One glutamate stood out at this site. It sat in a loop of the target, beside a tryptophan, and the first two binding loops of the starting binder converged on it. The target was a bacterial acetyltransferase of the GNAT family, and the chain shown may be one domain of it. The binder was a nanobody. No binding was measured at any point: the structures and the effects described here were all computed by a structure prediction model.

Target sequence: MNIKLSTRRNLTLNNILPLYRANEWSAADKPDVLLSALTNSHSLITAWDGDNLVGLGNAISDGHLGVYYPHLLVHPSYQGRGIGYMIMNKMQEIYGGFHMQMLTADGKAIAFYKKIGFERAGQTEPMWIYSGGEH
Starting binder sequence: EVQLVESGGGLVQPGGSLRLSCAASGRTFSRYKMGWFRQAPGKGRELVASIRSDGSTTYYPDSVEGRFTISRDNAKRMVYLQMNSLRAEDTAVYYCAAVQSSHDAIEWDYWGQGTQVTVSS

This is the structural model for those sequences.
Amino acid sequence: MNIKLSTRRNLTLNNILPLYRANEWSAADKPDVLLSALTNSHSLITAWDGDNLVGLGNAISDGHLGVYYPHLLVHPSYQGRGIGYMIMNKMQEIYGGFHMQMLTADGKAIAFYKKIGFERAGQTEPMWIYSGGEH
Amino acid sequence: EVQLVESGGGLVQPGGSLRLSCAASGRTFSRYKMGWFRQAPGKGRELVASIRSDGSTTYYPDSVEGRFTISRDNAKRMVYLQMNSLRAEDTAVYYCAAVQSSHDAIEWDYWGQGTQVTVSS
Repeated sequence: MNIKLSTRRNLTLNNILPLYRANEWSAADKPDVLLSALTNSHSLITAWDGDNLVGLGNAISDGHLGVYYPHLLVHPSYQGRGIGYMIMNKMQEIYGGFHMQMLTADGKAIAFYKKIGFERAGQTEPMWIYSGGEH
Repeated sequence: EVQLVESGGGLVQPGGSLRLSCAASGRTFSRYKMGWFRQAPGKGRELVASIRSDGSTTYYPDSVEGRFTISRDNAKRMVYLQMNSLRAEDTAVYYCAAVQSSHDAIEWDYWGQGTQVTVSS
């Protein structure tokens, strides 16, 4: 497989919905909101197998001090092939010098992010108001 | 910490049916999205069905939509895949898998060892 990354913002609903629906993410239930959120991100990195979108990650940032990574997802049939690392390595080219990079993770994703250099925040606890569905 | 064991594979004629089962042990089963993957010789692993932890939503790729049905019984810690109208291209090793992730989808957490399904005349 020859996976290519892109930073282009010309995504369509036909590109993104198969990826989100295969992962059963509830964001696909509000497709126009999802498309707007992705295209308004500070960074959007997409991964392609030919014309098929097989992964993406986005970042929200002030461009200077901090960044938050809301979505990182890979099509289930393409997982385990390093696509998530390719996306996050590209993000590190942009944000690696920032004071703070933040995300939330559970399950085996914690080990994935540790390999990139993320750590649990020690005694600091994240706080959220969460209205999303189960993934 | 979660163990998954598949059963129900075998040899079946084209047009036939099989029902696969996946028994889960370990952690609370009800917190995991469950799925079935398959891998044919020389091909990558393909998701063929998944179901949310509460059973409310399912997903199928076009290749099996209308022929395969995933279900779960959280009280018995079981996941099932009903496969109907089987074709030769459905021949593969079928794997049960589990994942719990709220903010990313980069890999599934737990995998069974697989059960062989062979569709041939």

Residues were numbered sequentially along each chain, not by an antibody scheme. The glutamate was target Glu24. In the starting model, binder Lys33 (CDR1) packed on it, and binder Ser50, Arg52 and Tyr59 (CDR2) also contacted it. CDR3 ran along target residues 72 to 74, with its later part near target Lys108. Framework residues Phe37 and Leu47 packed on target Pro76. Each step below was compared with the running best, which was replaced only when a variant was predicted to bind better.

### Step 1: alanine 105 to methionine, aspartate 109 to glutamate

Both mutations fell in CDR3. Binder Ala105 packed on target Asn23, Trp25 and Leu73, and its backbone hydrogen-bonded to target Leu72, Val74 and Gln79. Binder Asp109 packed on target Lys108 and hydrogen-bonded to that residue's backbone. So, the double variant versus the running best: the variant was predicted to bind far weaker. The model gave no reliable placement for either new side chain, so the loss could not be assigned to one of them. The starting design was kept.

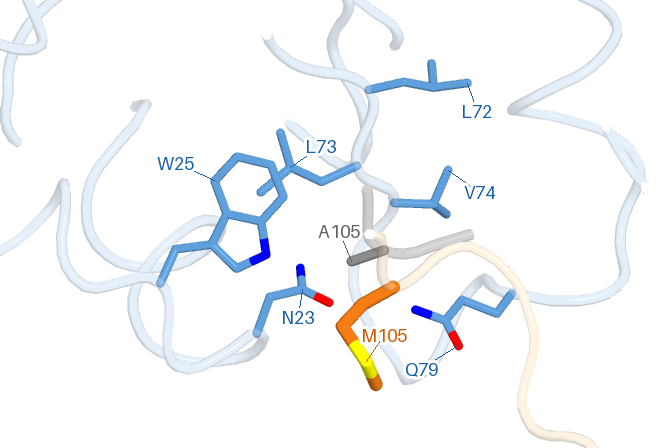
Close-up of binder alanine 105 to methionine, with the old side chain in gray, the new one in orange and target residues, including Trp25, Leu73 and Gln79, in blue. Throughout, dashed lines are the polar contacts of just the one model drawn; the text goes by what most predictions agree on, which may be fewer bonds.

### Step 2: aspartate 104 to tyrosine

Binder Asp104, in CDR3, packed on target Leu72 and Tyr113. Binding of this binder to the target, given tyrosine at 104, was predicted to drop. The new side chain packed on target Pro70, Leu72, Thr104 and Tyr113 and hydrogen-bonded to the backbone of target Tyr69. Neighboring binder His103, however, lost its hydrogen bond to target Thr104 and packed on target Tyr130 instead. The added contacts did not explain the drop; the lost hydrogen bond may have contributed. The starting design stayed in place.

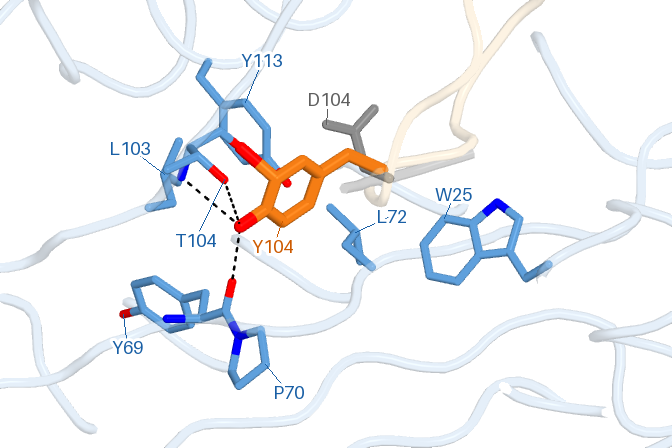
Close-up of binder aspartate 104 to tyrosine, with target Tyr69, Leu72, Thr104 and Tyr113 among the residues drawn.

### Step 3: serine 53 to lysine, tyrosine 59 to leucine

Both positions were in CDR2. Binder Ser53 hydrogen-bonded to target Glu134, and binder Tyr59 packed on target Arg21, Ala22 and Glu24. In the double variant, the binder's hold on the target was predicted to be much weaker. Neither replacement could be placed with confidence. A lysine near target Glu134 might have been expected to help by charge, but the pair did not show whether it did. The starting design remained the running best.

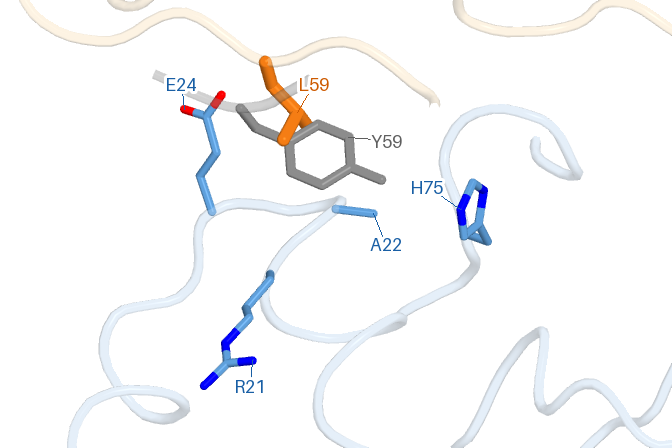
Close-up of binder tyrosine 59 to leucine, with target Arg21, Ala22, Glu24 and His75.

### Step 4: serine 50 to arginine, aspartate 104 to tyrosine

Binder Ser50, in CDR2, hydrogen-bonded to target Glu24; binder Asp104 packed on target Leu72 and Tyr113. Carrying both mutations, the binder was predicted to form an interaction with the target far weaker than that of the running best. No dependable pose emerged for either side chain. Tyrosine 104 alone had cost less in step 2, so arginine 50 probably added to the loss, despite a charge opposite to that of Glu24. The starting design was kept again.

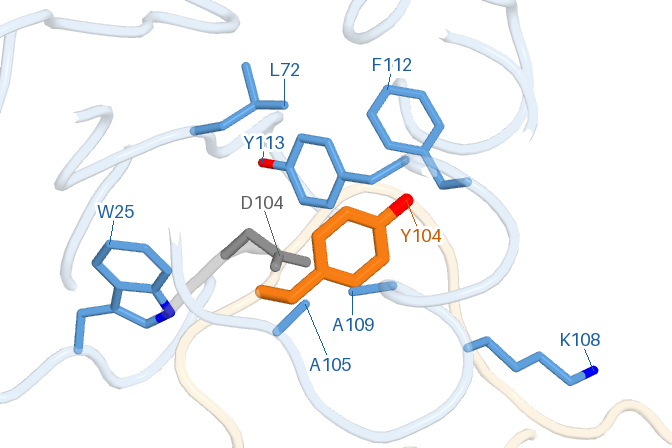
Close-up of binder aspartate 104 to tyrosine in the double variant, with target Leu72, Lys108, Phe112 and Tyr113 among the residues drawn.

### Step 5: tyrosine 59 to proline, serine 101 to glycine

Binder Tyr59 packed on target Arg21, Ala22 and Glu24. Binder Ser101, in CDR3, made only marginal contact with target Asp106 and His135. So, this double variant versus the running best: the variant was predicted to bind far weaker. The model was unsure where both new residues lay. Proline lacks the aromatic ring of tyrosine, a plausible source of the loss, but the mutations were not separated. The starting design still stood.

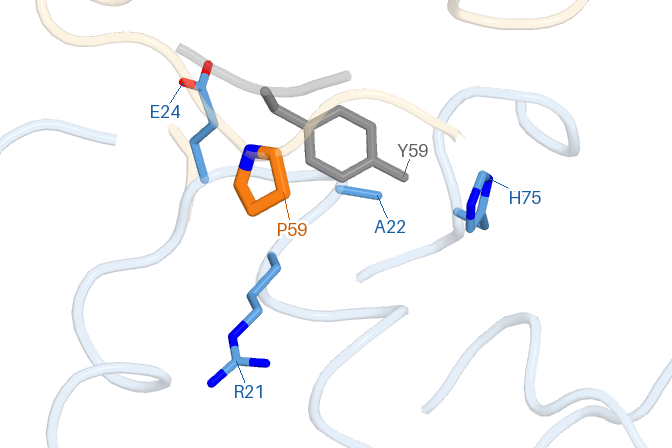
Close-up of binder tyrosine 59 to proline, the variant laid onto the earlier design's pose, with target Arg21, Ala22, Glu24 and His75.

### Step 6: histidine 103 to phenylalanine

Binder His103, in CDR3, packed on target Thr104 and hydrogen-bonded to it. Binding of this binder to the target, given phenylalanine at 103, was predicted to rise. Phe103 gave up the hydrogen bond but packed on target Thr104, Ala105, Asp106, Trp128 and Tyr130. Elsewhere, binder Thr57 gained a hydrogen bond to target Glu24, while binder Asp104 no longer packed on target Tyr113. The likely reason was a nonpolar ring meeting an aromatic patch. This variant became the running best.

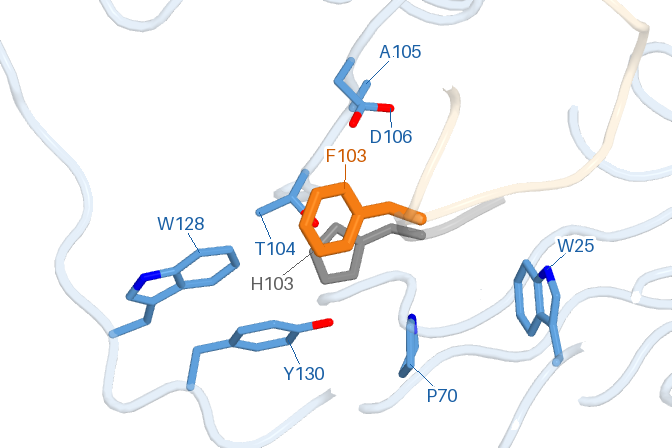
Close-up of binder histidine 103 to phenylalanine, with target Thr104, Asp106, Trp128 and Tyr130 among the residues drawn.

### Step 7: serine 101 to glycine, serine 102 to tyrosine

In the running best, the side chain of binder Ser101 hydrogen-bonded to the backbone of target Asp106. Binder Ser102 hydrogen-bonded to Asp106 through both side chain and backbone, and to target His135 through its backbone. In the double variant, the binder's hold on the target was predicted to be weaker. Tyr102 kept the backbone bonds and packed on target Glu134 and His135, but Gly101 retained only slight contact with Asp106. Losing two serine hydroxyls, and their hydrogen bonds to Asp106, may account for the drop. The step 6 design was retained.

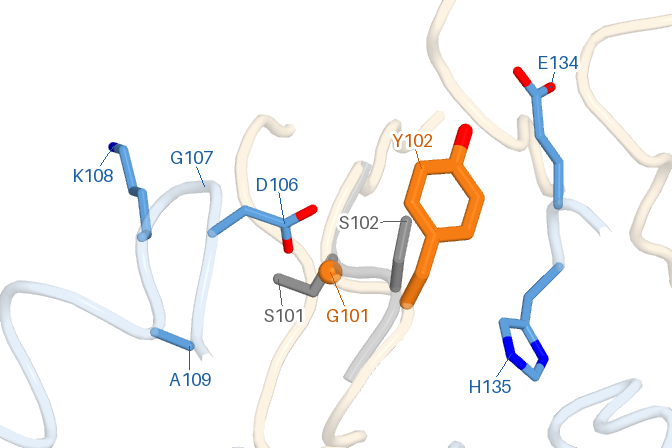
Close-up of binder serine 101 to glycine and serine 102 to tyrosine, with target Asp106, Lys108, Glu134 and His135 among the residues drawn.

### Step 8: serine 50 to isoleucine, aspartate 104 to serine

Binder Ser50 hydrogen-bonded to target Glu24, and binder Asp104 packed on target Leu72. Carrying both mutations, the binder was predicted to form an interaction with the target stronger than that of the running best. Ile50 packed on target Asn23 and Glu24, and Ser104 packed on and hydrogen-bonded to target Tyr113. Binder Arg52 now formed salt bridges with target Glu24 and Asp29, though binder Ser53 and Ser102 each lost a hydrogen bond. The new salt bridges were a plausible source of the gain, which could not be divided between the mutations. Both were carried forward.

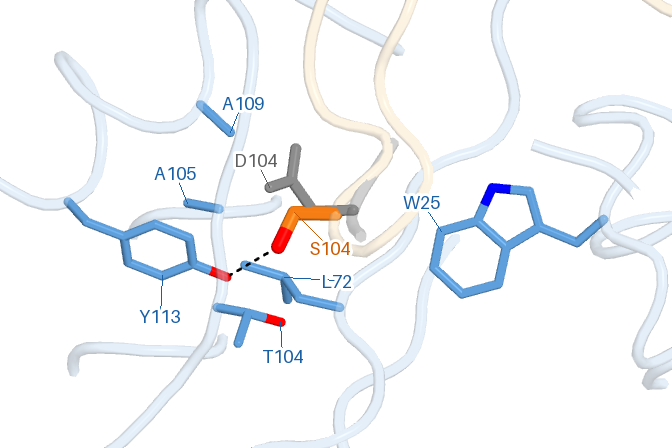
Close-up of binder aspartate 104 to serine, with target Leu72, Thr104 and Tyr113 among the residues drawn.

### Step 9: threonine 57 to lysine, alanine 105 to tyrosine

Binder Thr57, in CDR2, hydrogen-bonded to target Glu24. Binder Ala105 still packed on target Asn23, Trp25 and Leu73, with its backbone bonded to target Leu72, Val74 and Gln79. So, this pair versus the running best: the variant was predicted to bind weaker. Lys57 exchanged its bond to Glu24 for a salt bridge with target Asp29, and Tyr105 kept every listed contact of the alanine. These contacts did not explain the result. The step 8 design was kept.

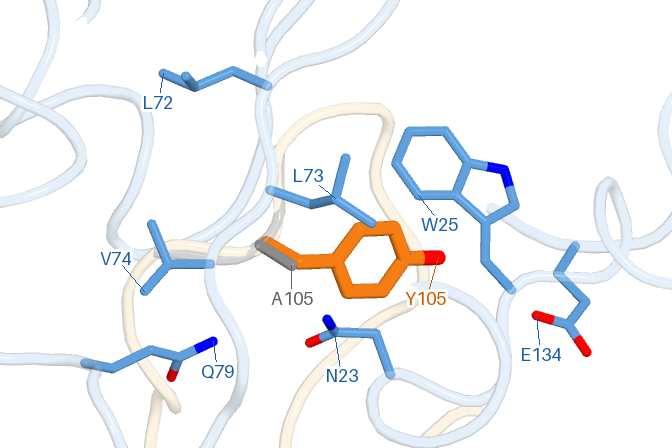
Close-up of binder alanine 105 to tyrosine, with target Asn23, Trp25, Leu73 and Gln79 among the residues drawn.

### Step 10: arginine 52 to lysine

Binder Arg52, in CDR2, packed on target Glu24, Ser26 and Glu134 and formed salt bridges with Glu24 and Asp29. Binding of this binder to the target, given lysine at 52, was predicted to drop. Lys52 packed only on Glu24 and Glu134, with neither salt bridge, although binder Ser53 regained a hydrogen bond to Glu134. Lysine kept the positive charge, so the broader arginine head group appeared to matter. The running best was unchanged.

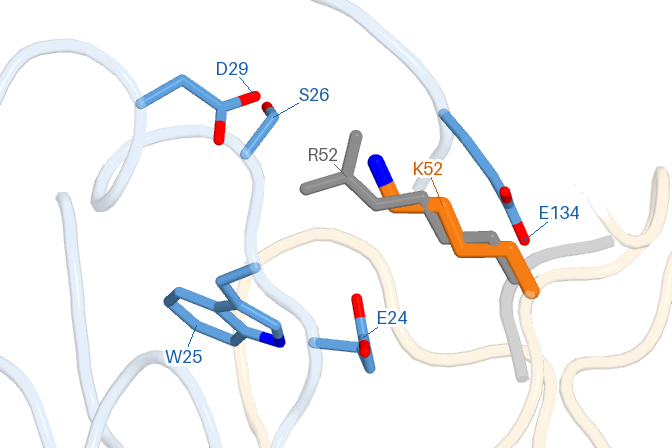
Close-up of binder arginine 52 to lysine, with target Glu24, Ser26, Asp29 and Glu134 among the residues drawn.

### Step 11: tyrosine 59 to glutamine, aspartate 109 to tyrosine

Binder Tyr59 packed on target Arg21, Ala22 and Glu24, while binder Asp109 hydrogen-bonded to target Lys108 through both backbone and side chain. In the double variant, the binder's hold on the target was predicted to be much weaker. Neither new residue had a trustworthy position. The pair removed an aromatic ring at 59 and a negative charge near Lys108; either loss could have mattered. The step 8 design was retained.

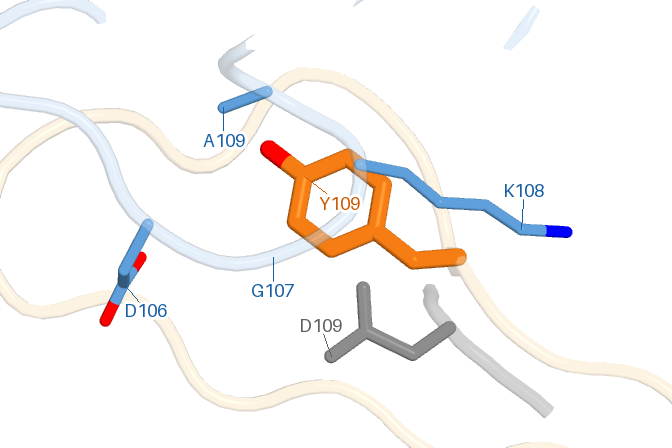
Close-up of binder aspartate 109 to tyrosine, with target Asp106, Gly107, Lys108 and Ala109.

### Step 12: arginine 52 to valine, serine 104 to alanine

Binder Arg52 held its salt bridges to target Glu24 and Asp29; binder Ser104 packed on and hydrogen-bonded to target Tyr113. Carrying both mutations, the binder was predicted to form an interaction with the target far weaker than that of the running best. Val52 packed only on Glu24, and Ala104 only on Tyr113. Binder Thr57 also lost its bond to Glu24, while Ser102 gained one to target His135. Valine has no charge to pair with the two acids, a likely part of the loss, but alanine 104 was not tested alone. Neither mutation was carried forward.

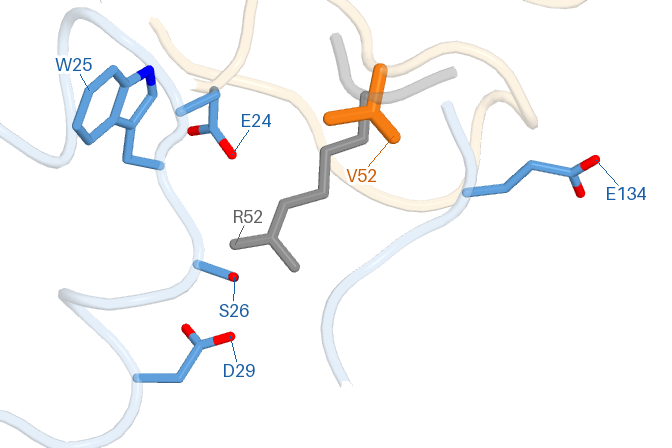
Close-up of binder arginine 52 to valine, with target Glu24, Ser26, Asp29 and Glu134 among the residues drawn.

### Step 13: alanine 105 to valine

Binder Ala105 packed on target Asn23, Trp25 and Leu73, with backbone bonds to target Leu72, Val74 and Gln79. So, the valine 105 variant versus the running best: the variant was predicted to bind far weaker. Val105 packed only on Trp25 and lost the bond to Gln79, though those to Leu72 and Val74 survived. Nearby, binder Trp108 replaced Glu107 as a backbone partner of Gln79. The extra bulk probably fitted poorly here. The step 8 design stayed in place.

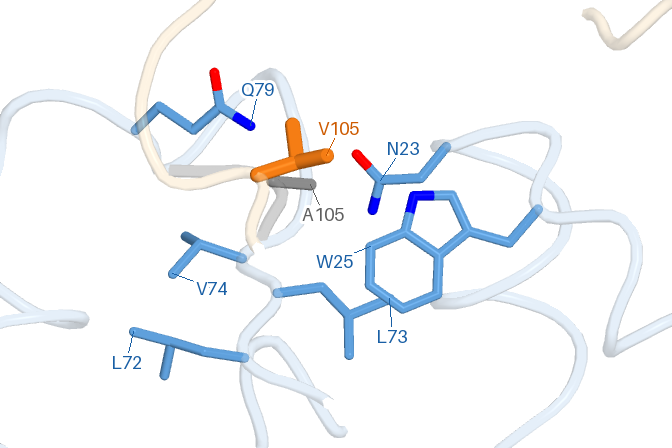
Close-up of binder alanine 105 to valine, with target Asn23, Trp25, Leu73 and Gln79 among the residues drawn.

### Step 14: phenylalanine 103 to leucine

In the running best, binder Phe103 packed on target Thr104, Asp106, Trp128 and His135. Binding of this binder to the target, given leucine at 103, was predicted to drop. Leu103 packed on His135 alone. Leucine is nonpolar too, so the smaller, non-aromatic side chain was the likely weakness. Phenylalanine was kept.

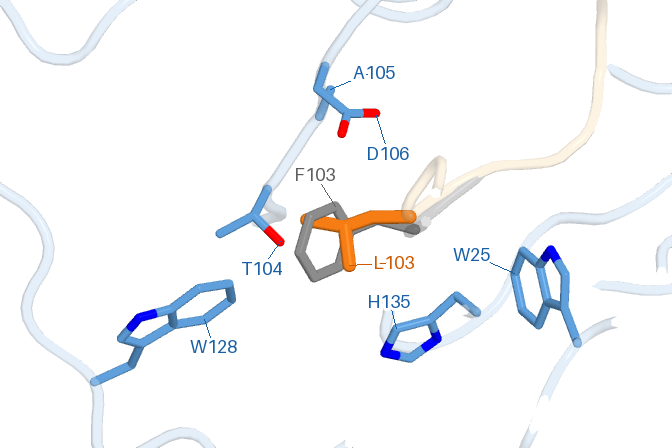
Close-up of binder phenylalanine 103 to leucine, with target Thr104, Asp106, Trp128 and His135 among the residues drawn.

### Step 15: threonine 57 to serine, threonine 58 to serine

Binder Thr57 hydrogen-bonded to target Glu24, and neighboring Thr58 came only marginally near the same residue. In the double variant, the binder's hold on the target was predicted to be stronger. Ser57 kept the bond to Glu24, and Ser58 gained a backbone hydrogen bond to target Arg21. That added bond may have helped, but the two mutations were never separated. Both entered the running best.

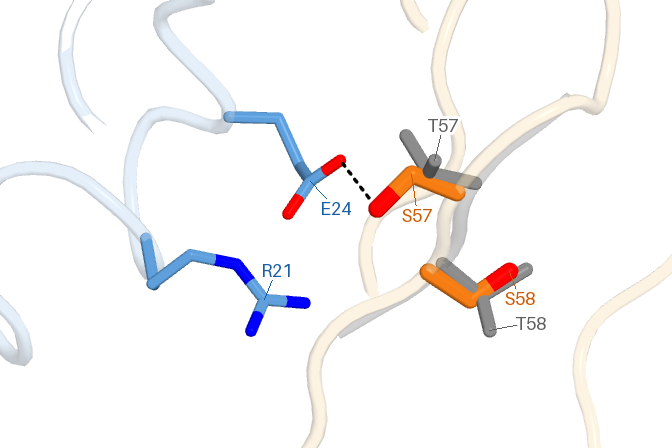
Close-up of binder threonine 57 to serine and threonine 58 to serine, with target Arg21 and Glu24.

### Step 16: tyrosine 59 to leucine

This mutation, first seen within a pair in step 3, was now made alone. Binder Tyr59 packed on target Arg21, Ala22 and Glu24. Carrying leucine 59, the binder was predicted to form an interaction with the target far weaker than that of the running best. Leu59 packed on Arg21 only, and binder Lys33 lost its hydrogen bond to the backbone of Glu24. The smaller side chain, without an aromatic ring, probably covered too little of the target. Tyrosine was retained.

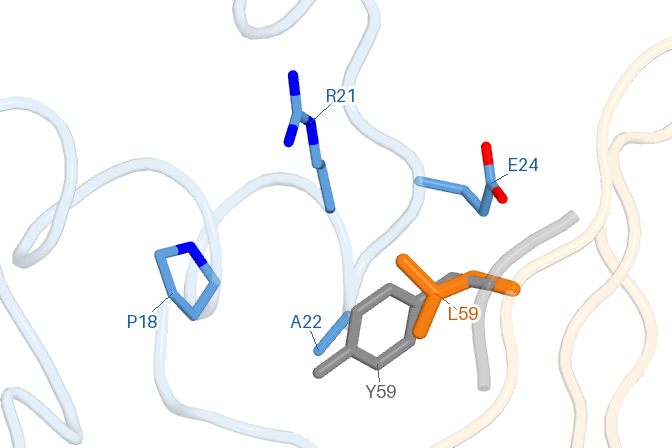
Close-up of binder tyrosine 59 to leucine, with target Pro18, Arg21, Ala22 and Glu24.

### Step 17: serine 53 to glycine

Binder Ser53 packed on target Glu134 and hydrogen-bonded to it through its backbone. So, the glycine 53 variant versus the running best: the two were predicted to bind about the same. Gly53 made no lasting contact with the target, which suggested that the serine's contacts with Glu134 contributed little. Serine was kept.

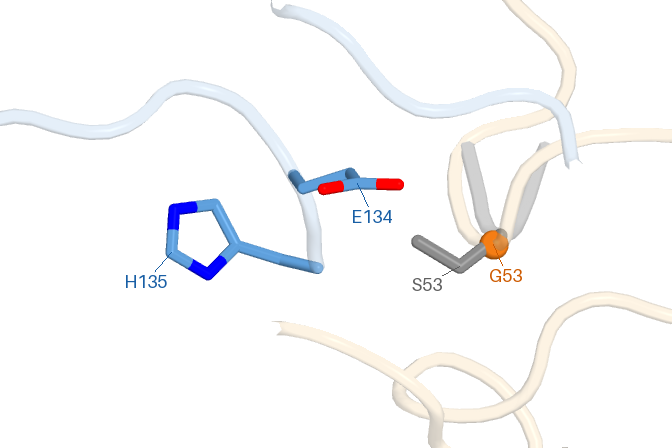
Close-up of binder serine 53 to glycine, with target Glu134 and His135.

### Overall best and what the target favored

The overall best was the step 15 design, predicted to bind far more strongly than the start. It carried isoleucine 50, serine 57, serine 58, phenylalanine 103 and serine 104.

Final binder sequence: EVQLVESGGGLVQPGGSLRLSCAASGRTFSRYKMGWFRQAPGKGRELVAIIRSDGSSSYYPDSVEGRFTISRDNAKRMVYLQMNSLRAEDTAVYYCAAVQSSFSAIEWDYWGQGTQVTVSS

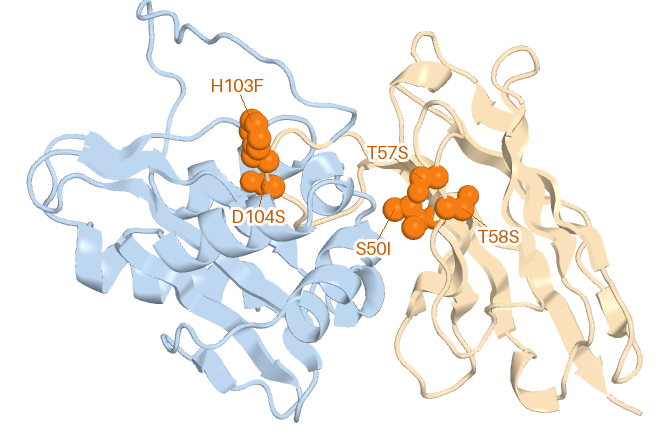
The whole final complex, with the target in pale blue, the binder in pale orange and side chains that differ from the start as orange spheres.

The predictions favored a binder that surrounded target Glu24 and paired its charge. Arginine at 52 suited this role, since it also reached target Asp29; lysine was weaker, and valine was far weaker alongside a second mutation. Tyrosine was favored at 59, against target Arg21, Ala22 and Glu24. Leucine alone was costly there, and proline and glutamine appeared only in pairs that fared badly. Isoleucine at 50 and serines at 57 and 58 belonged to improved designs, but their separate effects remained unknown.

In CDR3, position 103 called for a large, nonpolar aromatic side chain facing target Trp128 and its neighbors: phenylalanine was preferred to both histidine and leucine. Position 105 favored small alanine beside target Trp25. Valine alone was much worse, and methionine and tyrosine came only in weaker pairs. At 104, serine accompanied a gain, whereas tyrosine was unfavorable by itself. Serines at 101 and 102, near target Asp106, and aspartate at 109, near target Lys108, were best left alone, although their replacements were never tested singly.

Position 53 tolerated glycine and appeared to have room for change, though lysine was seen only in a poor pair. Binder Asp54 lay close to target Glu134, a like charge that was never tested and may merit attention. Above all, the predictions advised against trading the aromatic side chains at 59 and 103, or the arginine at 52, for smaller ones.